The target is a Pop8-like domain-containing protein from Agaricomycetes fungi, annotated as a subunit of ribonucleases P/MRP. Its binding site combines a loop at the N-terminus, several strands, and a short helix with flanking loops near the C-terminus.

The target sequence, which may be one domain of the protein: MPRKLSSSYRYIRFAVSPPSTDALLLRKLIQDALGQSFGLTSSHTYLDILSLSEDGTTLVIRIGSNDAPKLLAAVTASTASPRLSFVKDSTFLPALLCAEPLS

The starting design, a 93-residue minibinder with three helices: SEELRRALKALIRLIIRILQYLIELLKRDRKIDRKVKAAMIESLREWLRIFQELDRAPLSPAEVESFYRKAKAFYEEHKGVFEVERAMYEAQH

A model of the two together, with the target as the first chain:
Amino acid sequence: MPRKLSSSYRYIRFAVSPPSTDALLLRKLIQDALGQSFGLTSSHTYLDILSLSEDGTTLVIRIGSNDAPKLLAAVTASTASPRLSFVKDSTFLPALLCAEPLS
Amino acid sequence: SEELRRALKALIRLIIRILQYLIELLKRDRKIDRKVKAAMIESLREWLRIFQELDRAPLSPAEVESFYRKAKAFYEEHKGVFEVERAMYEAQH
């Protein structure tokens, strides 16, 4: 069986504007965007909200690596509010939360 | 070459030790949100499994060269994370 240095998951950080602390709303917003861009079956794509900041401005999600390009395209194309703006992604979750390196 | 194979094994084992250390550090942390901490540990465990499997794999000479480049890229891409975690450990002591 071939081996590869790749993860089954990708983690994505979004800026949320206007702020929202409603995780269910944000989940539905992404699912609807997927459905609008790629059809109803895509609205059922696995999606896990890992973090939503207390001020409602930052959302971190987990998605399957194969689905991440589709999700990003759908969210970018969406006109729904709140707007989710891409900040950063990684297959290695600690990299999204990385502080500044030592001097 | 045999030298490259040794270099790959050393790099893989270094990465494994770092990932194990980060998992243990996170398990003891009390400041990070519980759901975020669990997800971070899951991500670290996934990569730990990947490198452990690579460490055990019988690799052809071509595979050794390919995986050495990929493992080195992974280490270099995330070495900033490794430095941050080391600083957090030192601050606890």

All structures and changes in binding described here are computed from predicted interfaces, not measured.

At the outset, the binder's second helix runs from the target's strands to its N-terminal loop, while all three helices surround target Phe92. Each mutant is made from the best design so far, the incumbent, and compared with it. Mutations are always in the binder.

E46T, in helix 2, makes the modelled interaction much weaker. Binder Glu46 rests against target Ser7 and hydrogen-bonds to it and to the backbone of Ser8. Threonine only grazes Ser7, and is probably too short to bridge the gap.

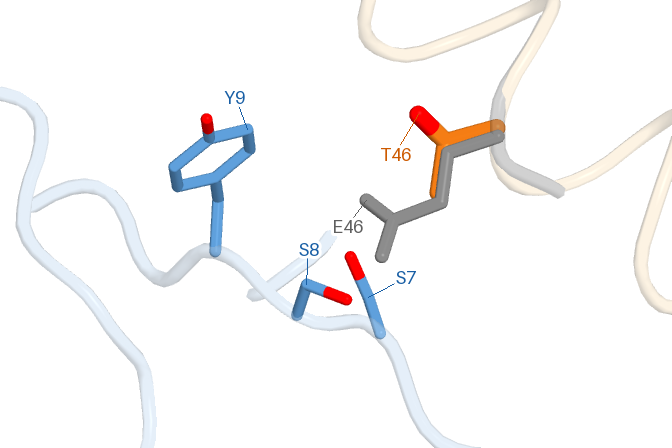
E46T beside target Ser7, Ser8 and Tyr9, with the old side chain gray, the new one orange and target residues blue. Only one of the repeated predictions is pictured each time, with dashes for its possible hydrogen bonds; only those that persist from model to model count as bonds in the text.

V36E, L44R and A57L together give a far poorer predicted binder. Originally, Val36 in helix 2 brushes target Leu50, Ser51 and Leu97, Leu44 lies against target Phe92 and Pro94, and Ala57 in the following loop meets target Arg3. The mutant cannot be placed reliably, so its contacts are unknown, though two new charges near nonpolar surfaces are plausible culprits.

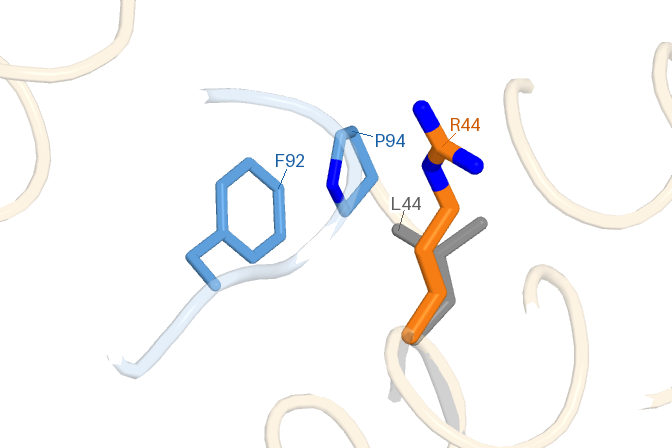
L44R near target Phe92 and Pro94, with the mutant laid onto the incumbent's pose.

With W47N, F67W and V81F, predicted binding weakens. In helix 2, Asn47 hydrogen-bonds to target Thr91 but gives up the tryptophan's broad contact with Leu5, Ser6, Ser7 and Phe92. In helix 3, Trp67 retains only target Leu5, while Phe81 reaches target Phe92 and Pro94. The whole binder also shifts, making blame hard to assign.

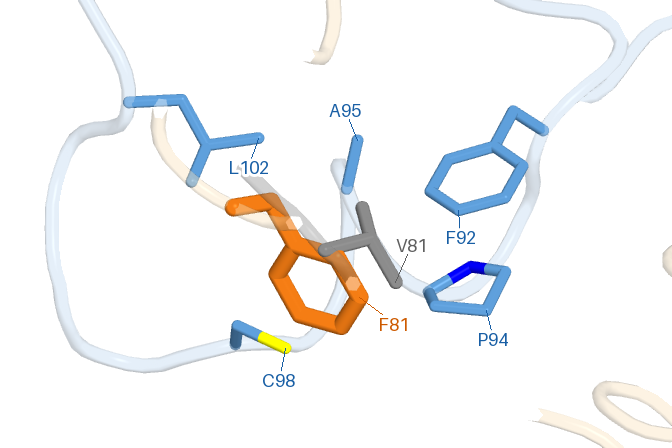
V81F among target Phe92, Pro94, Ala95 and Cys98.

Combining A39V, L44W and E46S in helix 2 greatly weakens the modelled interaction. No dependable pose emerges. Judging from the old contacts, the mutations may crowd target Leu50 and the Phe92–Pro94 patch while shortening the side chain that reaches Ser7 and Ser8.

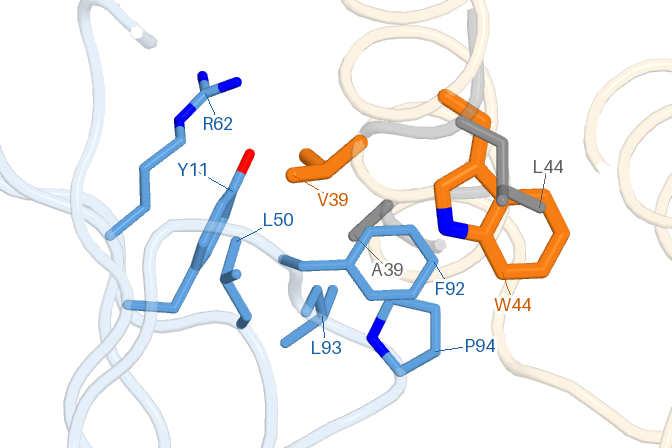
L44W and A39V with target Leu50, Phe92, Leu93 and Pro94.

F74R, in helix 3, is a much poorer predicted binder. An aromatic contact with target Phe92 gives way to a hydrogen bond with neighboring Thr91. Burying a charge means stripping away its water, a cost that this bond probably cannot repay.

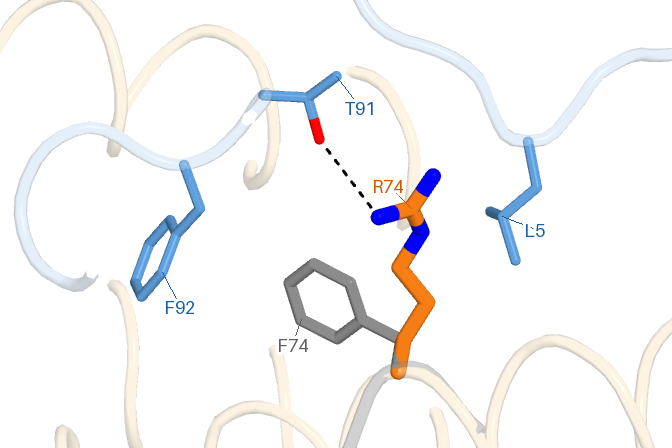
F74R beside target Leu5, Thr91 and Phe92.

L44S strengthens the modelled interaction and becomes the incumbent. Serine only skims target Phe92 and Pro94, where leucine sat snugly, but binder Leu22 from helix 1 now meets both. The smaller residue seems to make room for a neighbor. Binder Phe74 loses its contact with Phe92 here, suggesting that F74R suffers from more than that loss alone.

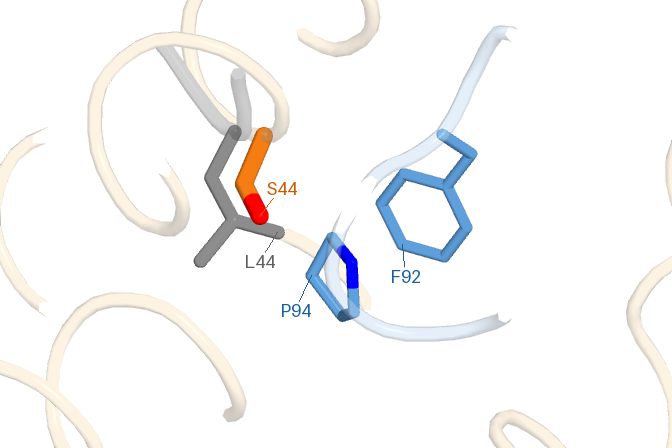
L44S facing target Phe92 and Pro94.

P58Q leaves predicted binding about the same and is not kept. This proline, in the loop after helix 2, has no lasting target contact, and glutamine merely brushes target Arg3.

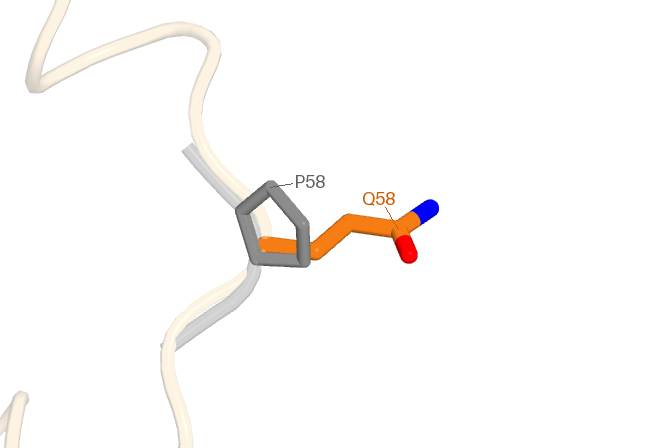
P58Q, with no target residue close enough to be drawn.

Pairing L25F with A39M produces a far weaker modelled interaction. Position 25, in helix 1, stays clear of the target before and after. Met39 keeps alanine's contact with target Leu50 and adds Arg62, but binder Lys35 loses a salt bridge to target Asp48. Extra bulk at 39 may disturb the fit against the strands, although Phe25 could also upset the binder's own packing.

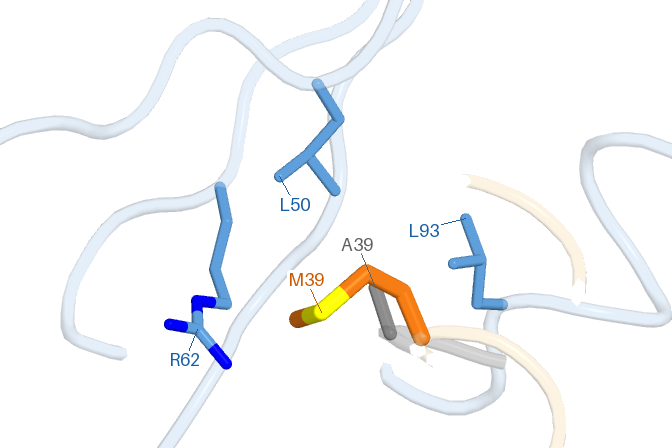
A39M beside target Leu50, Arg62 and Leu93.

The mutant carrying L22Y, A39I and E53D is a much poorer predicted binder. Tyr22 preserves the contacts with target Phe92 and Pro94, but the shorter Asp53 drops a salt bridge to target Arg3. Ile39 adds target Leu93, while binder Lys35 lets go of both Asp48 and the Ile49 backbone on the target. Again, a larger residue at 39 accompanies lost polar contacts one helical turn away.

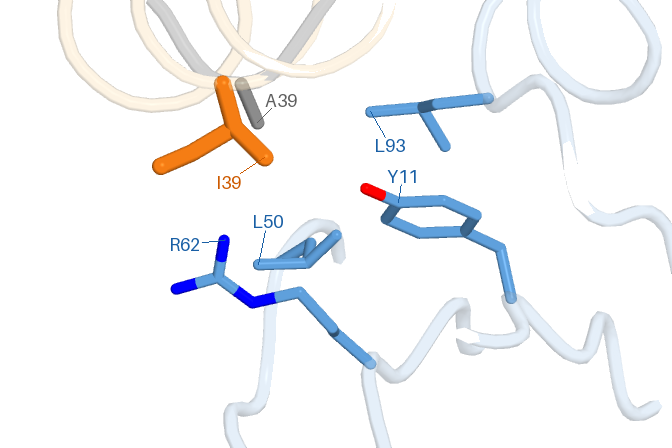
A39I among target Tyr11, Leu50, Arg62 and Leu93.

Under W47R, E63Y and F67N, the modelled interaction weakens sharply. Arg47 hydrogen-bonds to target Thr91 but no longer spans Leu5 and Phe92, and Asn67 also leaves target Leu5. Tyr63, in helix 3, gains contact with target Pro2, apparently too little to offset two missing aromatic side chains.

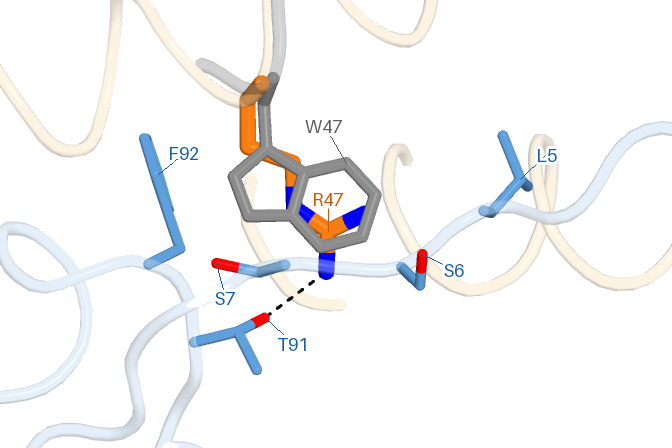
W47R with target Leu5, Ser7, Thr91 and Phe92.

K70Q and H78N, both in helix 3, yield a better predicted binder and join L44S in the incumbent. Gln70 still lies against target Leu5, now also touching Lys4 and hydrogen-bonding to the Leu5 backbone. Asn78 keeps histidine's partners, target Phe92 and Ala95. A neutral amide plausibly suits the positively charged N-terminal loop better than lysine does, but neither mutation is tested alone.

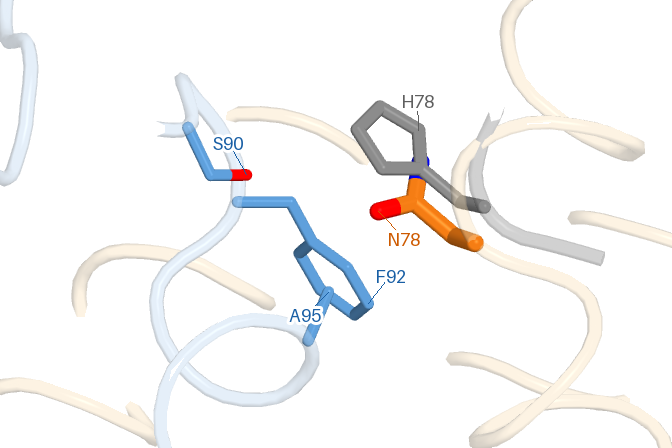
H78N beside target Ser90, Phe92 and Ala95.

F82L with E85N, farther along helix 3, makes little difference to predicted binding, so the incumbent stays. Leucine takes over phenylalanine's contact with target Phe92, suggesting that a ring is unnecessary here. Asn85 just reaches target Leu102, whereas glutamate has no stable partner.

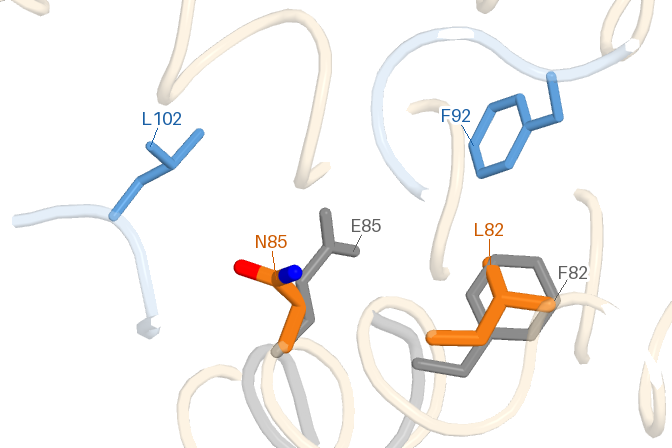
F82L and E85N near target Phe92 and Leu102.

The modelled interaction holds steady with L54S and F67L, which are set aside. Ser54, late in helix 2, largely withdraws from target Leu5, but Leu67 still covers Leu5 and Arg3. Binder Ile50 also returns to Leu5, and binder Glu63 forms a salt bridge with Arg3, perhaps compensating.

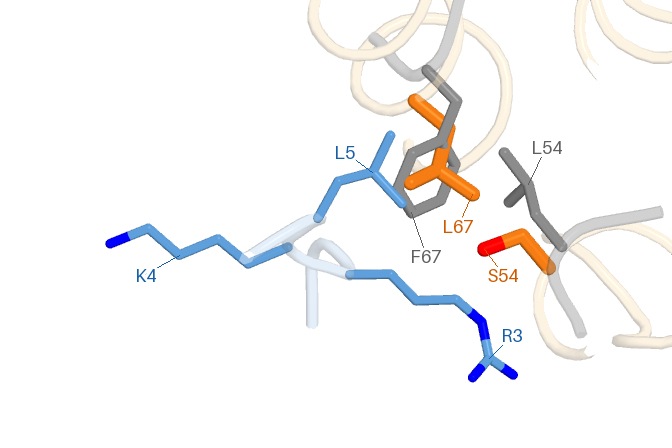
F67L and L54S along target Arg3, Lys4 and Leu5.

S43V plus E46T makes a far poorer predicted binder. In mid-helix 2, Val43 keeps serine's contact with target Tyr11 and adds Phe92, but has no hydroxyl to bond with the Leu93 backbone. Thr46 abandons target Ser7 and Ser8, and binder Trp47 slips off target Phe92. Since E46T is damaging alone in the starting design, valine's share is uncertain.

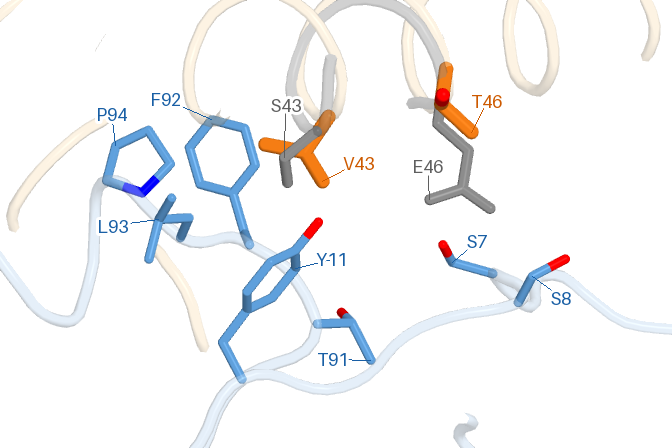
S43V and E46T with target Ser7, Ser8, Tyr11, Phe92 and Leu93.

I50T and F67K weaken the modelled interaction. Binder position 50 only grazes target Leu5 and Ser6 either way. The clearer change is at 67, where lysine fails to reproduce the ring's close fit against target Arg3, Lys4 and Leu5, and may be repelled by the loop's positive charges.

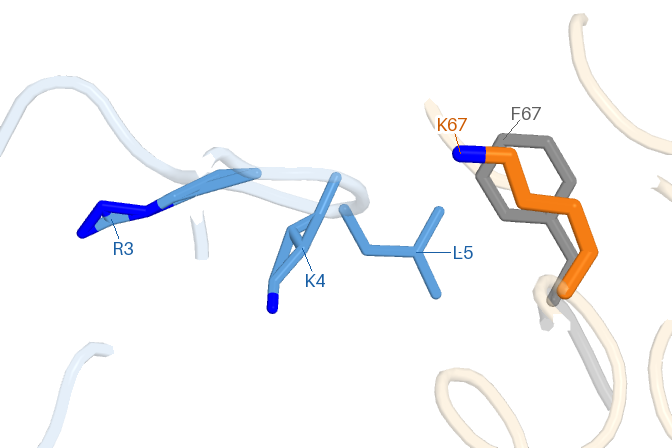
F67K beside target Arg3, Lys4 and Leu5.

With K35L, A39E and Q70R, predicted binding gets much weaker. Leu35 forfeits lysine's links to target Asp48, Ile49 and Leu50. Glu39 hydrogen-bonds to target Tyr11 and pairs with Arg62, but binder Glu42 loses its own salt bridge to that arginine, so the new bridge looks like a mere exchange. Arg70 bonds to the backbone of target Lys4 instead of Leu5 and restores a positive charge there.

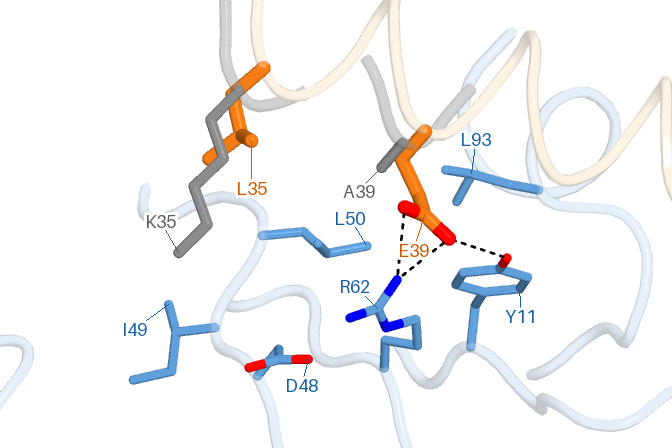
A39E and K35L with target Tyr11, Asp48, Ile49, Leu50 and Arg62.

E85N alone is neither a better nor a poorer predicted binder, and the incumbent stands. As before, an unengaged glutamate becomes an asparagine in only glancing contact with target Leu102.

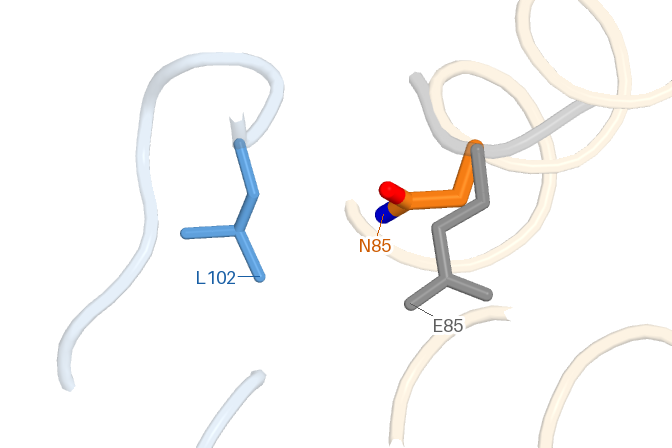
E85N near target Leu102.

A71V, V81F and V84A, all in helix 3, leave the modelled interaction essentially unchanged and are not retained. Position 71 hardly engages target Leu5 in either form. Phe81 adds target Cys98 to valine's contacts, while Ala84 loses target Pro101. Binder Glu46 also loses its bond to target Ser7, and binder Phe67 its contact with target Leu5, so gains and losses may cancel.

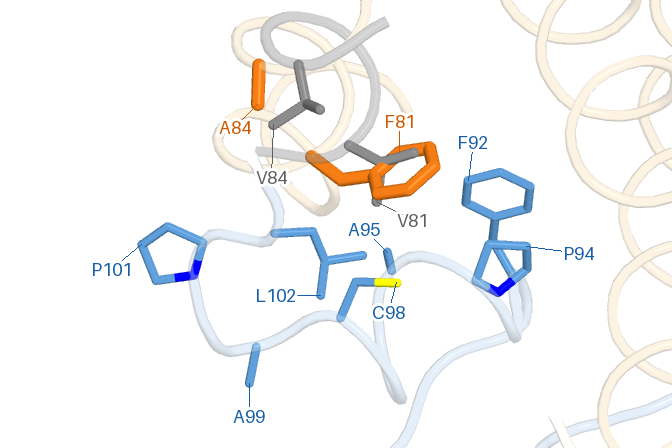
V81F and V84A among target Phe92, Pro94, Cys98 and Pro101.

F82L, E85N and M88V together strengthen the modelled interaction, and all are carried forward. Leu82 stays on target Phe92, while Asn85 now rests against target Leu102 and hydrogen-bonds to its backbone. Val88 lightly touches target Pro101, Leu102 and Ser103, where methionine makes no steady contact. F82L with E85N is neutral on this same incumbent, so M88V makes the difference in their company, perhaps by letting the target's tail settle against Asn85.

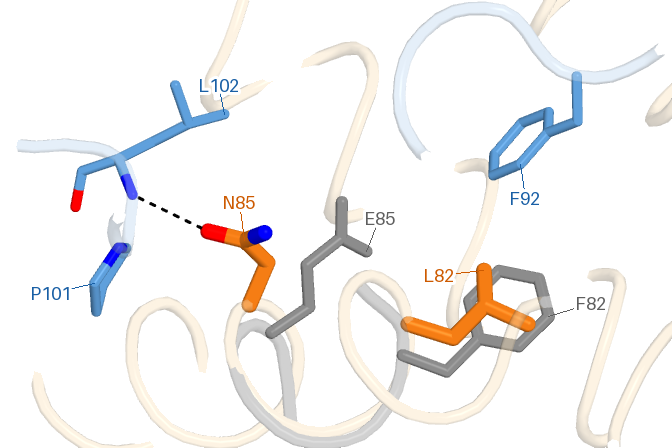
E85N and F82L with target Phe92, Pro101 and Leu102.

The best design overall carries L44S, K70Q, H78N, F82L, E85N and M88V. It is a far better predicted binder than the start, and its interface is modelled with confidence.

Its sequence: SEELRRALKALIRLIIRILQYLIELLKRDRKIDRKVKAAMIESSREWLRIFQELDRAPLSPAEVESFYRQAKAFYEENKGVLEVNRAVYEAQH

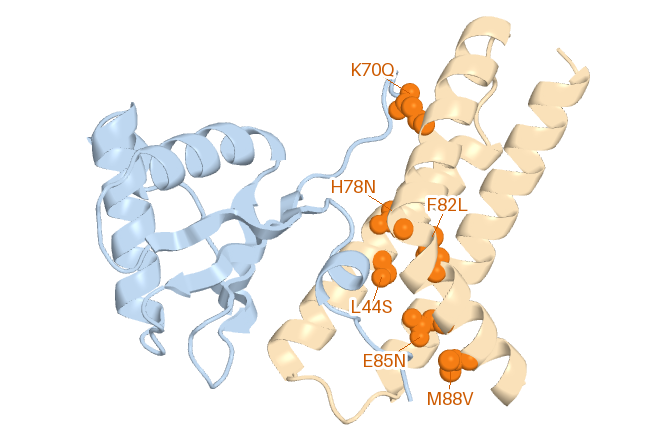
The final complex, with the target pale blue, the binder pale orange and side chains that differ from the start as orange spheres.

The predictions favor a binder that covers two nonpolar target residues, Leu5 and Phe92. Binder Trp47 bridges them. Around Phe92 sit the binder's Leu19, Leu22, Phe74, Val81 and Leu82, with Met40 on the adjoining target helix and a small serine preferred at 44. Near Leu5, binder position 67 does best with a hydrophobic residue, either phenylalanine or leucine.

They also favor polar side chains of suitable reach: Lys35 for target Asp48 and Ile49, Glu42 for target Arg62, Ser43 for the target's Leu93 backbone, and Glu46 for target Ser7 and Ser8. The neutral amides Gln70 and Asn85 hold backbone at the target's two ends, the latter with valine at 88.

The clearest things to avoid are threonine at 46 and arginine at 74. Combined mutations also argue, less directly, against enlarging Ala39, placing bulky residues at 44, and making 47 or 67 polar or charged. In these models, a new contact seldom helps when it comes at the expense of the central ones.